Q: The target is a tetratricopeptide repeat protein, with the sequence MYQESLKISKELGDRSGIVRTLWQMGQIFQEKGNYKEALRCYHNASAIFYELDLPYKDLAGRLIAALKEEIGDALFDKYYEEVTADE
The starting antibody Fv, numbered sequentially along each chain, is VH: EVQLLESGPELVRLGASVKVSCKASGYNFTDGIMYWVKQSHGKSLEWIGYIIPYIEITSYNQKFKGKATLTVDKSSSTAFMHLNSLTSEDSAVYYCARSNYHTMSYPDEIYWGQGTSVTVSS VL: DIVMTQAAPSVPVTPGESVSISCRSSKSLVDSDGYNDLYWFLQRPGQSPQLLIYRASNRASGVPDRFSGSGSGTAFTLRISKVEAEDVGVYYCMQGVYAPHTFGGGTKLDVK

Folding the sequences together gives this model.
């Protein structure tokens, strides 16, 4: 019980830092026009939000939707297929 | 009771910097999103950006990138906004505002600080 | 940026009357979940803003039922039935769909 609780707390902390880095990297990629890698970063960050049932899952989804608005459905769908195929 | 207490009024010179604080109480500081909003005299409200204290993610209105920097100190339940290279256009009242953003809904609770007046003098 | 337009900068009203305040957006505010992400705030004189309505039509906790919101897409209305003296202030609409989130110019309710 104690060791299991400590493991969960540590894993959550480790994943929080990963999410922050992915979010920041995604914004940098998007700013530089590398939309495929921006999407990969946001998708991976969103996956961690869902895995840990964090209350910010919908915010990640809004960033992905905004990216789709920026680049259009056709290019977005192409990149989304490529990003998810790598899983 | 949710309360956001901002730091007091600032009178600063052109080209200087200012750091506004927003101390939160009455809720779990890492729960929700902290927004910052500018209100120039006689004008509407402008969104500056937000910070998610739990994971310290920030997002900025492009207009304020390079001007504003948002940080938090979780141990003191305090959010900060740093404004650099002040000009007369930065004279305004600045609000912090906390929302209870959730995975399933947009915020239905938004609480505002009392505002911090920043006056930039020559 | 999404432009939020409140065509009337002020509306005079007598206590007991009803009033409607309009807000129009330059783009549909229907989000990916089908909700209109439109908010109404009241800023009373000398005070910070307070939330009245979220998602176009839902009253925030503690807001009297004389406040109601309606509209969808690009056109929204805040209705205040039986206005009271304490309702004086500036009413702002805000969209939360597109970054940067943007506010209308405000409508002052001038309660006589």
């Amino acid at each position: 019980m104690y060791q299991e609780s400590l493991k969960i707390s540590k894993e959550l902390g480790d994943r929080s830092g990963i999410v922050r880095t992915l979010w920041q990297m995604g914004q940098i990629f998007q700013e530089k026009g590398n939309y495929k890698e921006a999407l990969r970063c946001y998708h991976n960050a969103s996956a961690i939000f869902y895995e840990l049932d964090l209350p910010y899952k919908d915010l990640a989804g809004r960033l992905i939707a905004a990216l789709k608005e920026e680049i259009g459905d056709a290019l977005f769908d192409k990149y989304y297929e490529e990003v998810t195929a790598d899983e | 009771e949710v309360q956001l207490l901002e730091s007091g009024p600032e009178l600063v010179r052109l080209g200087a910097s200012v750091k506004v604080s927003c101390k939160a109480s009455g809720y779990n500081f890492t729960d929700g999103i902290m927004y910052w909003v500018k209100q120039s005299h006689g004008k509407s409200l402008e969104w500056i950006g937000y910070i998610i204290p739990y994971i310290e993610i920030t997002s900025y209105n492009q207009k304020f990138k390079g001007k504003a920097t948002l940080t938090v100190d979780k141990s003191s339940s305090t959010a900060f906004m740093h404004l650099n290279s002040l000009t007369s256009e930065d004279s305004a009242v600045y609000y912090c505002a906390r929302s209870n953003y959730h995975t399933m809904s947009y915020p239905d609770e938004i609480y505002w600080g009392q505002g911090t007046s920043v006056t930039v003098s020559s | 940026d999404i432009v939020m337009t409140q065509a009337a900068p002020s509306v005079p009203v007598t206590p007991g009357e009803s009033v409607s305040i309009s807000c129009r957006s330059s783009k549909s505010l229907v989000d990916s979940d089908g909700y209109n992400d439109l908010y109404w705030f009241l800023q009373r004189p000398g005070q910070s803003p307070q939330l009245l309505i979220y998602r176009a039509s839902n009253r925030a906790s503690g807001v009297p039922d004389r406040f109601s919101g309606s509209g969808s897409g690009t056109a929204f209305t805040l209705r205040i039935s039986k206005v009271e003296a304490e309702d004086v202030g500036v009413y702002y609409c805000m969209q939360g769909v597109y970054a940067p989130h943007t506010f209308g110019g405000g409508t002052k309710l001038d309660v006589k």

A: All structures and outcomes here are computed, and none has been confirmed by experiment.

Q: Is predicted binding better after heavy-chain M104P with light-chain G96T, or not?

A: Better, yes, so this variant becomes the parent. The contacts don't explain why. Backbone hydrogen bonds from heavy-chain 104 to target D58 and from light-chain 96 to target R62 fade to glancing contacts, and heavy-chain Y106 lets go of R62. Proline may stiffen CDR-H3, but neither mutation is tested alone.

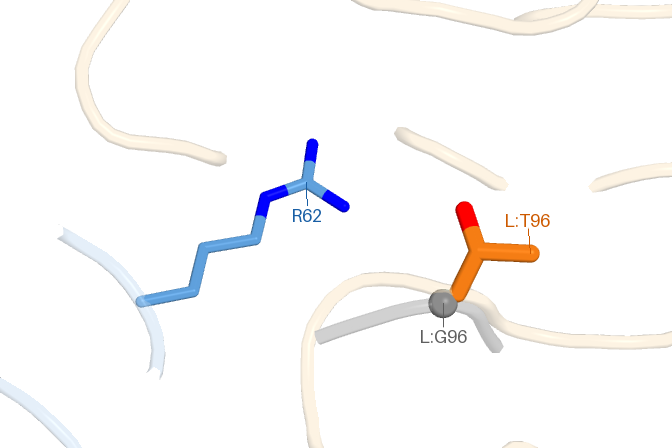
Light-chain G96T near target R62, with the old side chain in gray, the new one in orange and target residues in blue. Dashes in these pictures mark polar contacts in a single prediction; the text follows the consensus of the predictions, so the two can differ.

Q: Is heavy-chain I55G/E56Q/P104H/S105N bad news for predicted binding?

A: Yes, very bad news, and the parent stays. The variant cannot be placed reliably on the target. In the parent, heavy-chain I55 rests against target F49, and heavy-chain S105 hydrogen-bonds to target D58. Glycine removes a hydrophobic side chain, a plausible cost, but any of these mutations could contribute.

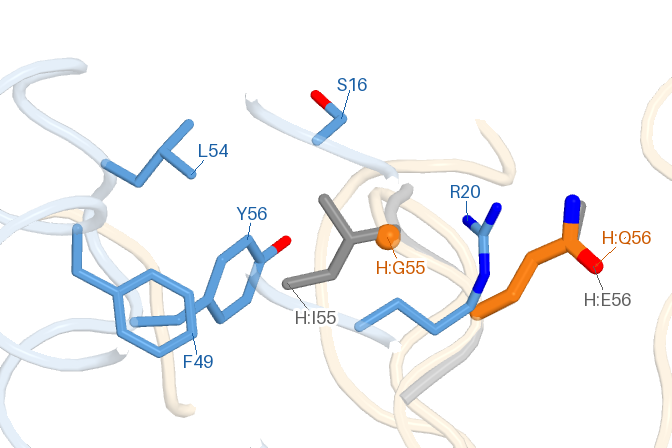
Heavy-chain I55G/E56Q laid onto the parent's pose, near target R20, F49 and Y56.

Q: Claim: heavy-chain I55L/I57L/Y101S with light-chain N58S is predicted to bind better than the parent. Agree or disagree?

A: Agree, and all are carried forward. In CDR-H2, L55 keeps target F49 and adds S16, while L57 keeps target R20 and W23 and adds V19. Heavy-chain 101 gives up target P55, Y56 and L59, but its neighbor H102 takes over P55 and Y56. Light-chain 58 makes no lasting contact either way. The leucines may fit these helices better, though the credit is shared.

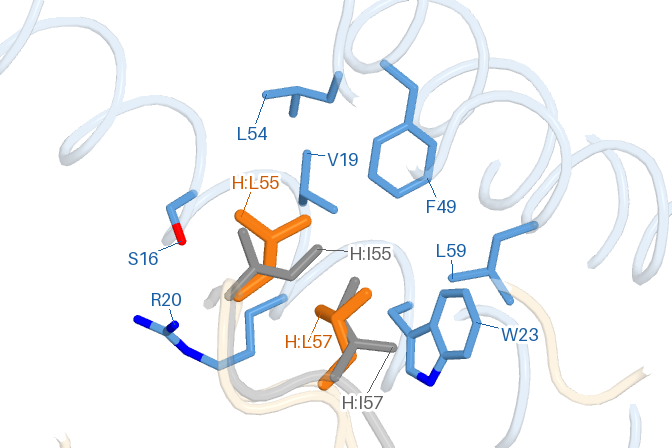
Heavy-chain I55L/I57L among target S16, V19, R20, W23 and F49.

Q: Evaluate the effect of heavy-chain Y54E on affinity.

A: Predicted affinity increases, giving a new parent. The CDR-H2 tyrosine lies against target L54 and Y56. Glutamate leaves L54 but hydrogen-bonds to Y56, and heavy-chain L55 now reaches that ring too. These gains seem to outweigh a lost backbone bond from heavy-chain T30 to Y56 and a new repulsion between light-chain D33 and target D58.

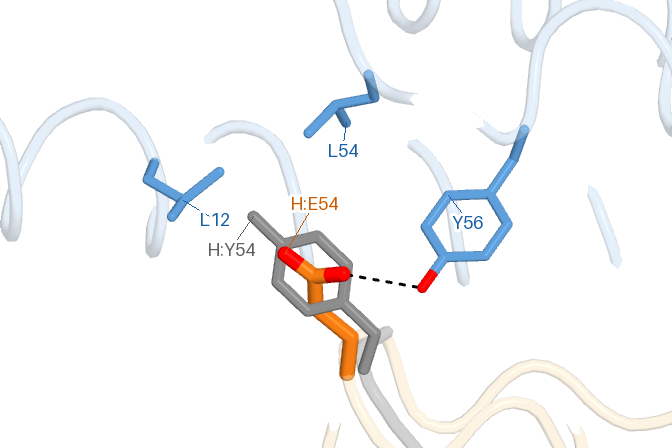
Heavy-chain Y54E beside target L12, L54 and Y56.

Q: Is it correct to say that heavy-chain T30I/E56D/Y106L outperforms the parent?

A: Incorrect; it is predicted to underperform and is dropped. Heavy-chain 30 and 56 only graze target Y56 and R20, before and after, and 106 loses its faint touch on target D58. Heavy-chain S59 gains a hydrogen bond to target Q27, but heavy-chain I52 comes away from target L59. That lost hydrophobic contact may matter, though it can't be traced to one mutation.

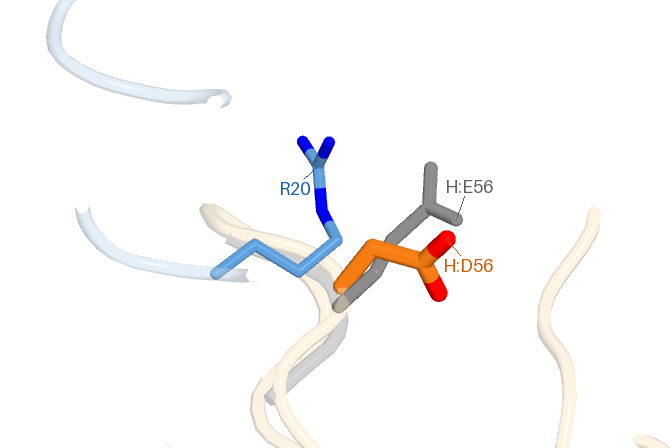
Heavy-chain E56D near target R20.

Q: Verdict on heavy-chain L57F?

A: Strongly detrimental in the prediction, so leucine stays. It nestles against target V19, R20 and W23, whereas phenylalanine yields no dependable complex. Both are hydrophobic, which suggests that the rigid, larger ring is the wrong shape for this spot.

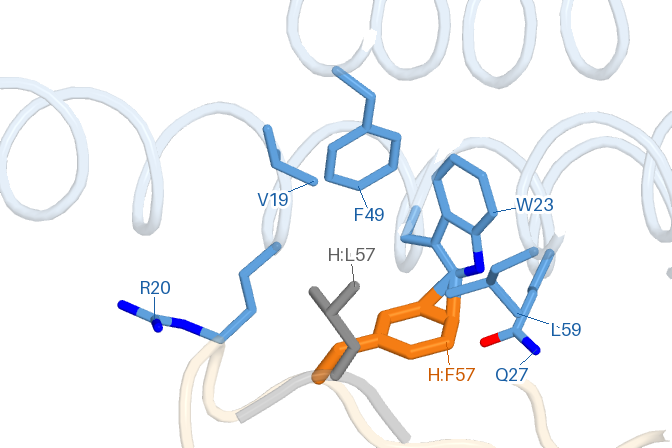
Heavy-chain L57F among target V19, R20, W23 and F49.

Q: Is predicted binding better after heavy-chain H102W, or not?

A: It's much worse, and the parent is kept. This CDR-H3 histidine sits against target P55 and Y56. Tryptophan loses Y56 and merely brushes P55 and L59, probably because its fused rings are too bulky to settle in the same place.

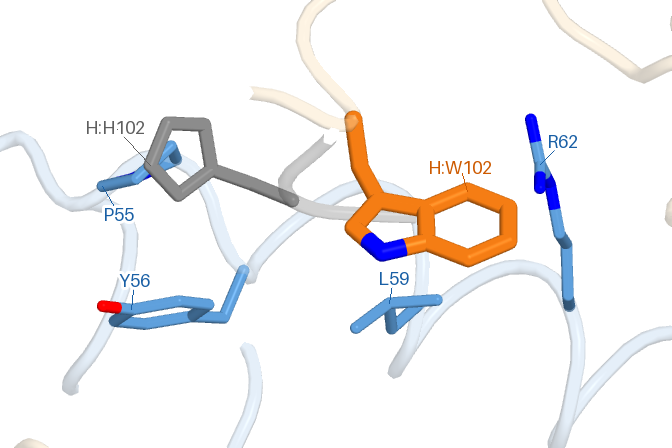
Heavy-chain H102W near target P55, Y56 and L59.

Q: Is light-chain Y98L bad news for predicted binding?

A: No, it's good news, and the mutation is kept. The CDR-L3 tyrosine hardly reaches target E69, while leucine lies against both A66 and E69. Heavy-chain P104 also gains contact with target R62. A compact aliphatic side chain seems to suit the helix surface around that small alanine.

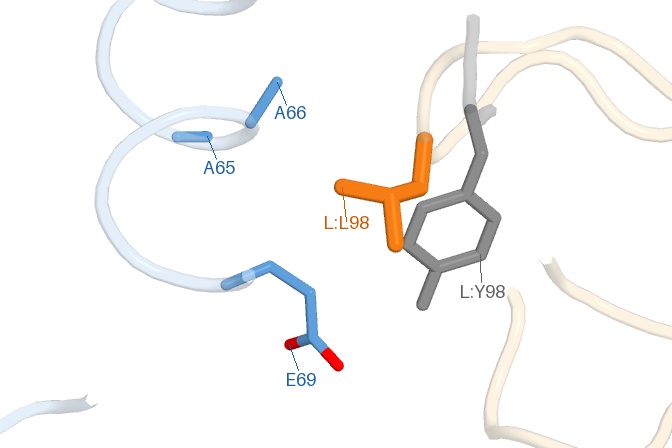
Light-chain Y98L beside target A65, A66 and E69.

Q: Claim: heavy-chain I33L/T103S with light-chain A99L is predicted to bind better than the parent. Agree or disagree?

A: Agree, and it becomes the parent. Light-chain A99 has no stable contact, but leucine reaches target R62 and L63. Heavy-chain 33 stays against target L59, and heavy-chain 103 stays against target D58 without its hydrogen bond. Heavy-chain L57 loses target V19, and light-chain L98 loses target A66. The added hydrophobic surface at 99 is a likely contributor, but it isn't isolated.

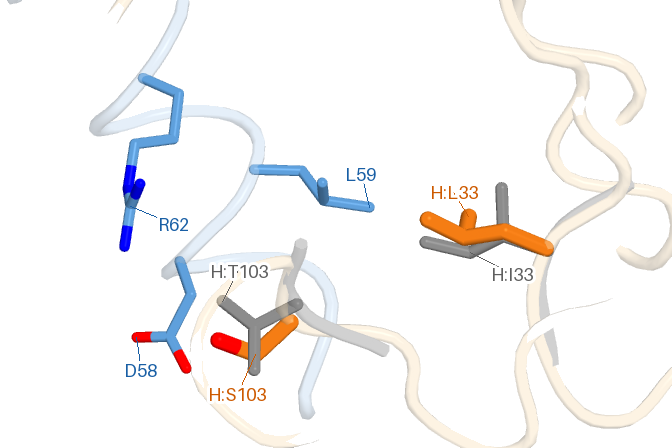
Heavy-chain T103S/I33L near target D58, L59 and R62.

Q: Evaluate the effect of heavy-chain L57I on affinity.

A: Predicted affinity falls sharply, so this return to the starting residue is discarded. Leucine touches target R20 and W23; isoleucine keeps only W23. The loss spreads, as heavy-chain L33, Y50 and L55 part from target L59, W23 and L12, respectively. Branching next to the backbone may change how the whole loop sits.

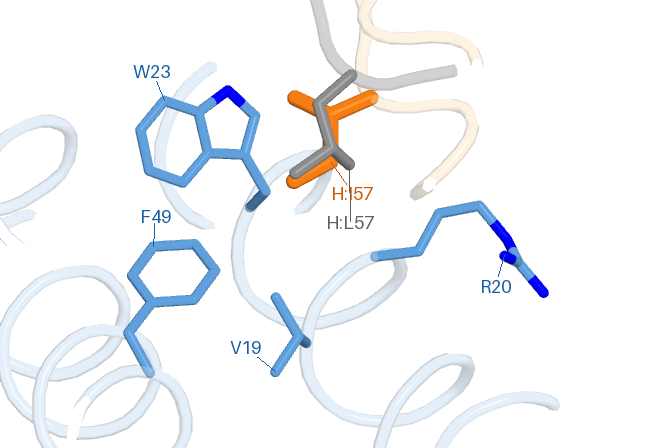
Heavy-chain L57I near target R20 and W23.

Q: Is it correct to say that heavy-chain L55N outperforms the parent?

A: Incorrect; it is predicted to do far worse, and no trustworthy binding arrangement emerges. Leucine, which stays, is tucked against target L12, F49 and Y56, with a backbone hydrogen bond to R20. Asparagine is similar in size but polar, so this patch appears to need a hydrophobic partner. That also fits the variant containing heavy-chain I55G.

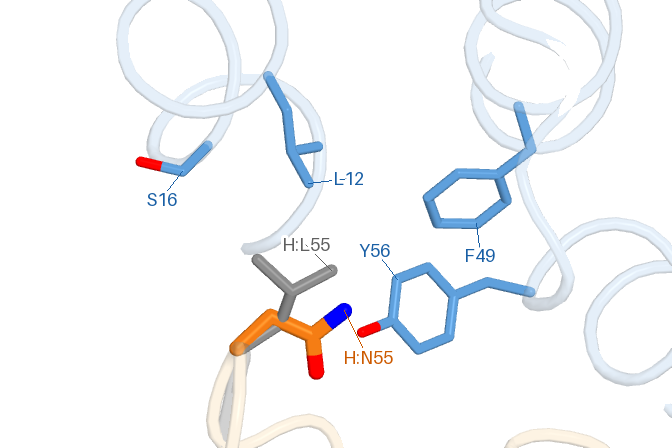
Heavy-chain L55N laid onto the parent's pose, among target L12, S16, F49 and Y56.

Q: Verdict on heavy-chain Y50N/S105R?

A: Predicted to be detrimental, and not kept. Heavy-chain Y50 in CDR-H2 covers target W23 and L59, and asparagine holds neither. Heavy-chain S105 only skims target R62. Arginine there forms a salt bridge with target D58, but brings its positive charge close to R62. The lost aromatic contact, the repulsion or both may outweigh the bridge.

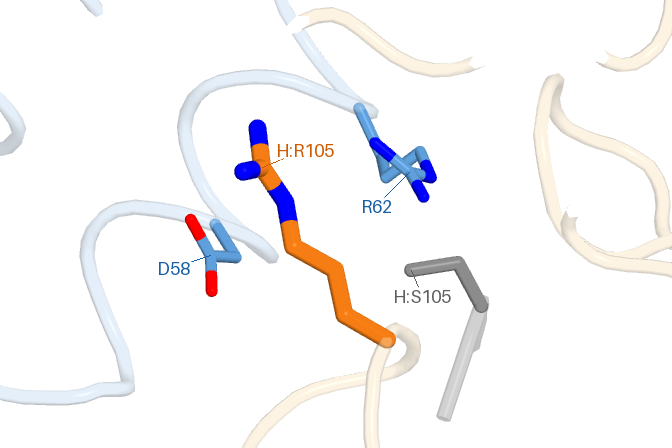
Heavy-chain S105R near target D58 and R62.

Q: Is predicted binding better after heavy-chain S105M, or not?

A: It's much worse, so serine remains. Methionine makes fuller contact with target R62, yet heavy-chain L33 loses target L59 and light-chain L99 loses target L63. A larger side chain here may push the binder off those leucines. The variants with asparagine or arginine at this position also fare badly, though they carry other mutations.

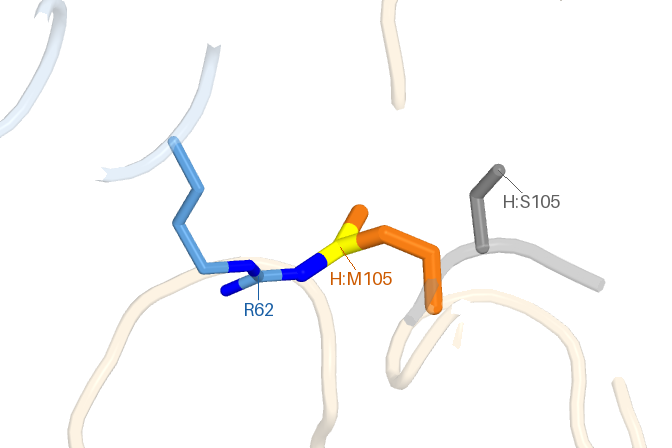
Heavy-chain S105M beside target R62.

Q: Is heavy-chain I52A with light-chain H101F bad news for predicted binding?

A: No, it's good news, and both are carried forward. Heavy-chain I52 touches target W23, Y56 and L59, and alanine keeps only Y56. Heavy-chain Y50 also loses W23, and heavy-chain E54 loses Y56. In exchange, heavy-chain L57 reaches target F49 and Y56, and heavy-chain S105 hydrogen-bonds to target R62. Alanine may make room for CDR-H2 to resettle. Light-chain 101 makes no lasting contact in either form, but an indirect effect remains possible.

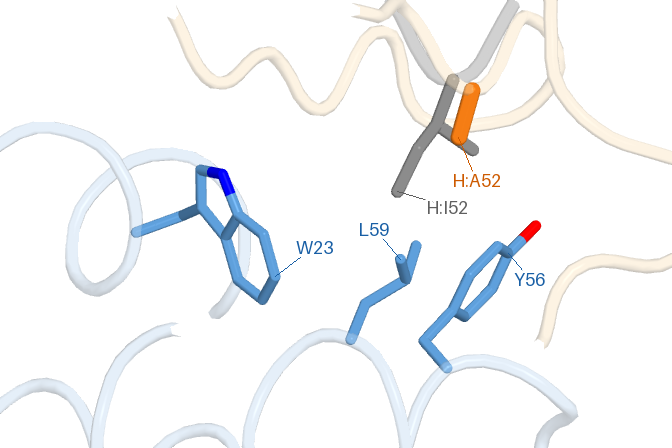
Heavy-chain I52A near target W23, Y56 and L59.

Q: Claim: heavy-chain H102Y is predicted to bind better than the parent. Agree or disagree?

A: Disagree; it's about equal, and histidine stays. Both residues rest against target P55 and Y56. Given the tryptophan result, a single ring seems enough here and a fused pair too much.

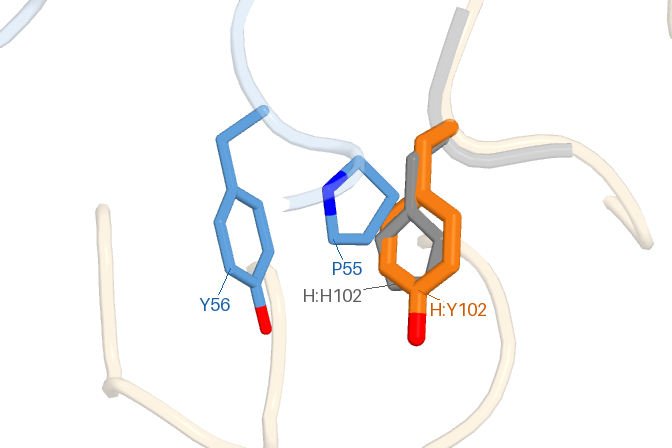
Heavy-chain H102Y beside target P55 and Y56.

Q: Evaluate the effect of heavy-chain L55I/P104Y with light-chain K27N on affinity.

A: Predicted affinity decreases, and the parent stands. Heavy-chain I55 keeps target L12 and Y56 while adding S16, F49 and a backbone bond to R20. Heavy-chain Y104 keeps target L59 while adding P55, Y56 and a backbone bond to R62. However, heavy-chain H102 loses P55 and Y56, heavy-chain S103 loses target D58, and light-chain 27, in CDR-L1, loses its salt bridge to target E69. The tyrosine may displace its neighbors, but its effect can't be separated from the others.

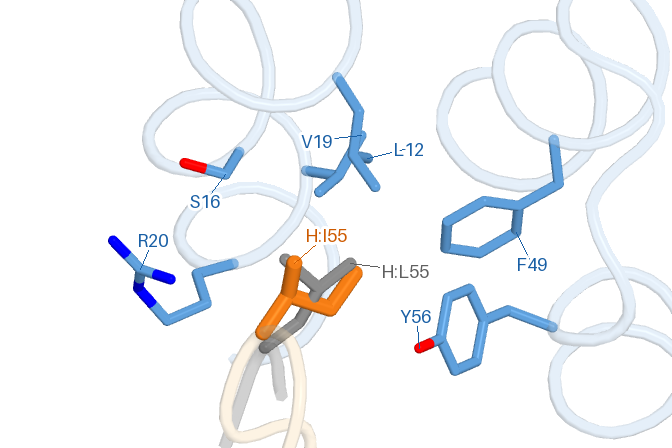
Heavy-chain L55I among target L12, S16, R20, F49 and Y56.

Q: Which design is best overall?

A: The parent carrying heavy-chain I33L/I52A/Y54E/I55L/I57L/Y101S/T103S/M104P and light-chain N58S/G96T/Y98L/A99L/H101F. It is predicted to bind far better than the start, with a confidently modelled interface. Its sequence is VH: EVQLLESGPELVRLGASVKVSCKASGYNFTDGLMYWVKQSHGKSLEWIGYIAPELELTSYNQKFKGKATLTVDKSSSTAFMHLNSLTSEDSAVYYCARSNSHSPSYPDEIYWGQGTSVTVSS VL: DIVMTQAAPSVPVTPGESVSISCRSSKSLVDSDGYNDLYWFLQRPGQSPQLLIYRASSRASGVPDRFSGSGSGTAFTLRISKVEAEDVGVYYCMQTVLLPFTFGGGTKLDVK

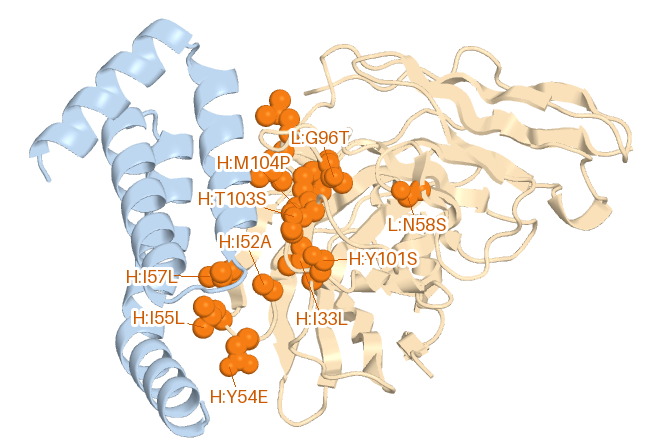
The final complex, with the target in pale blue, the binder in pale orange and side chains that differ from the start as orange spheres.

Q: What does this target want from a binder?

A: The predictions favor well-fitted hydrophobic side chains, especially leucine. Heavy-chain L55 and L57 cover target L12, R20, W23, F49 and Y56, with a small alanine at heavy-chain 52 beside them. Heavy-chain L33, Y50 and P104 gather around target L59, and histidine or tyrosine at heavy-chain 102 meets target P55 and Y56. Light-chain L98 and L99 lie along the target helix from R62 to E69.

The target's charged residues take polar partners. Heavy-chain S103 and S105 hydrogen-bond to target D58 and R62. Light-chain D37, light-chain K27 and heavy-chain K65 form salt bridges with target R62, E69 and E31, respectively, though none of these bridges is tested alone.

On the heavy chain, the predictions argue against a polar residue at 55, phenylalanine or isoleucine at 57, tryptophan at 102 and long side chains at 105. They also warn against gaining a local contact at the expense of the hydrophobic fit around it.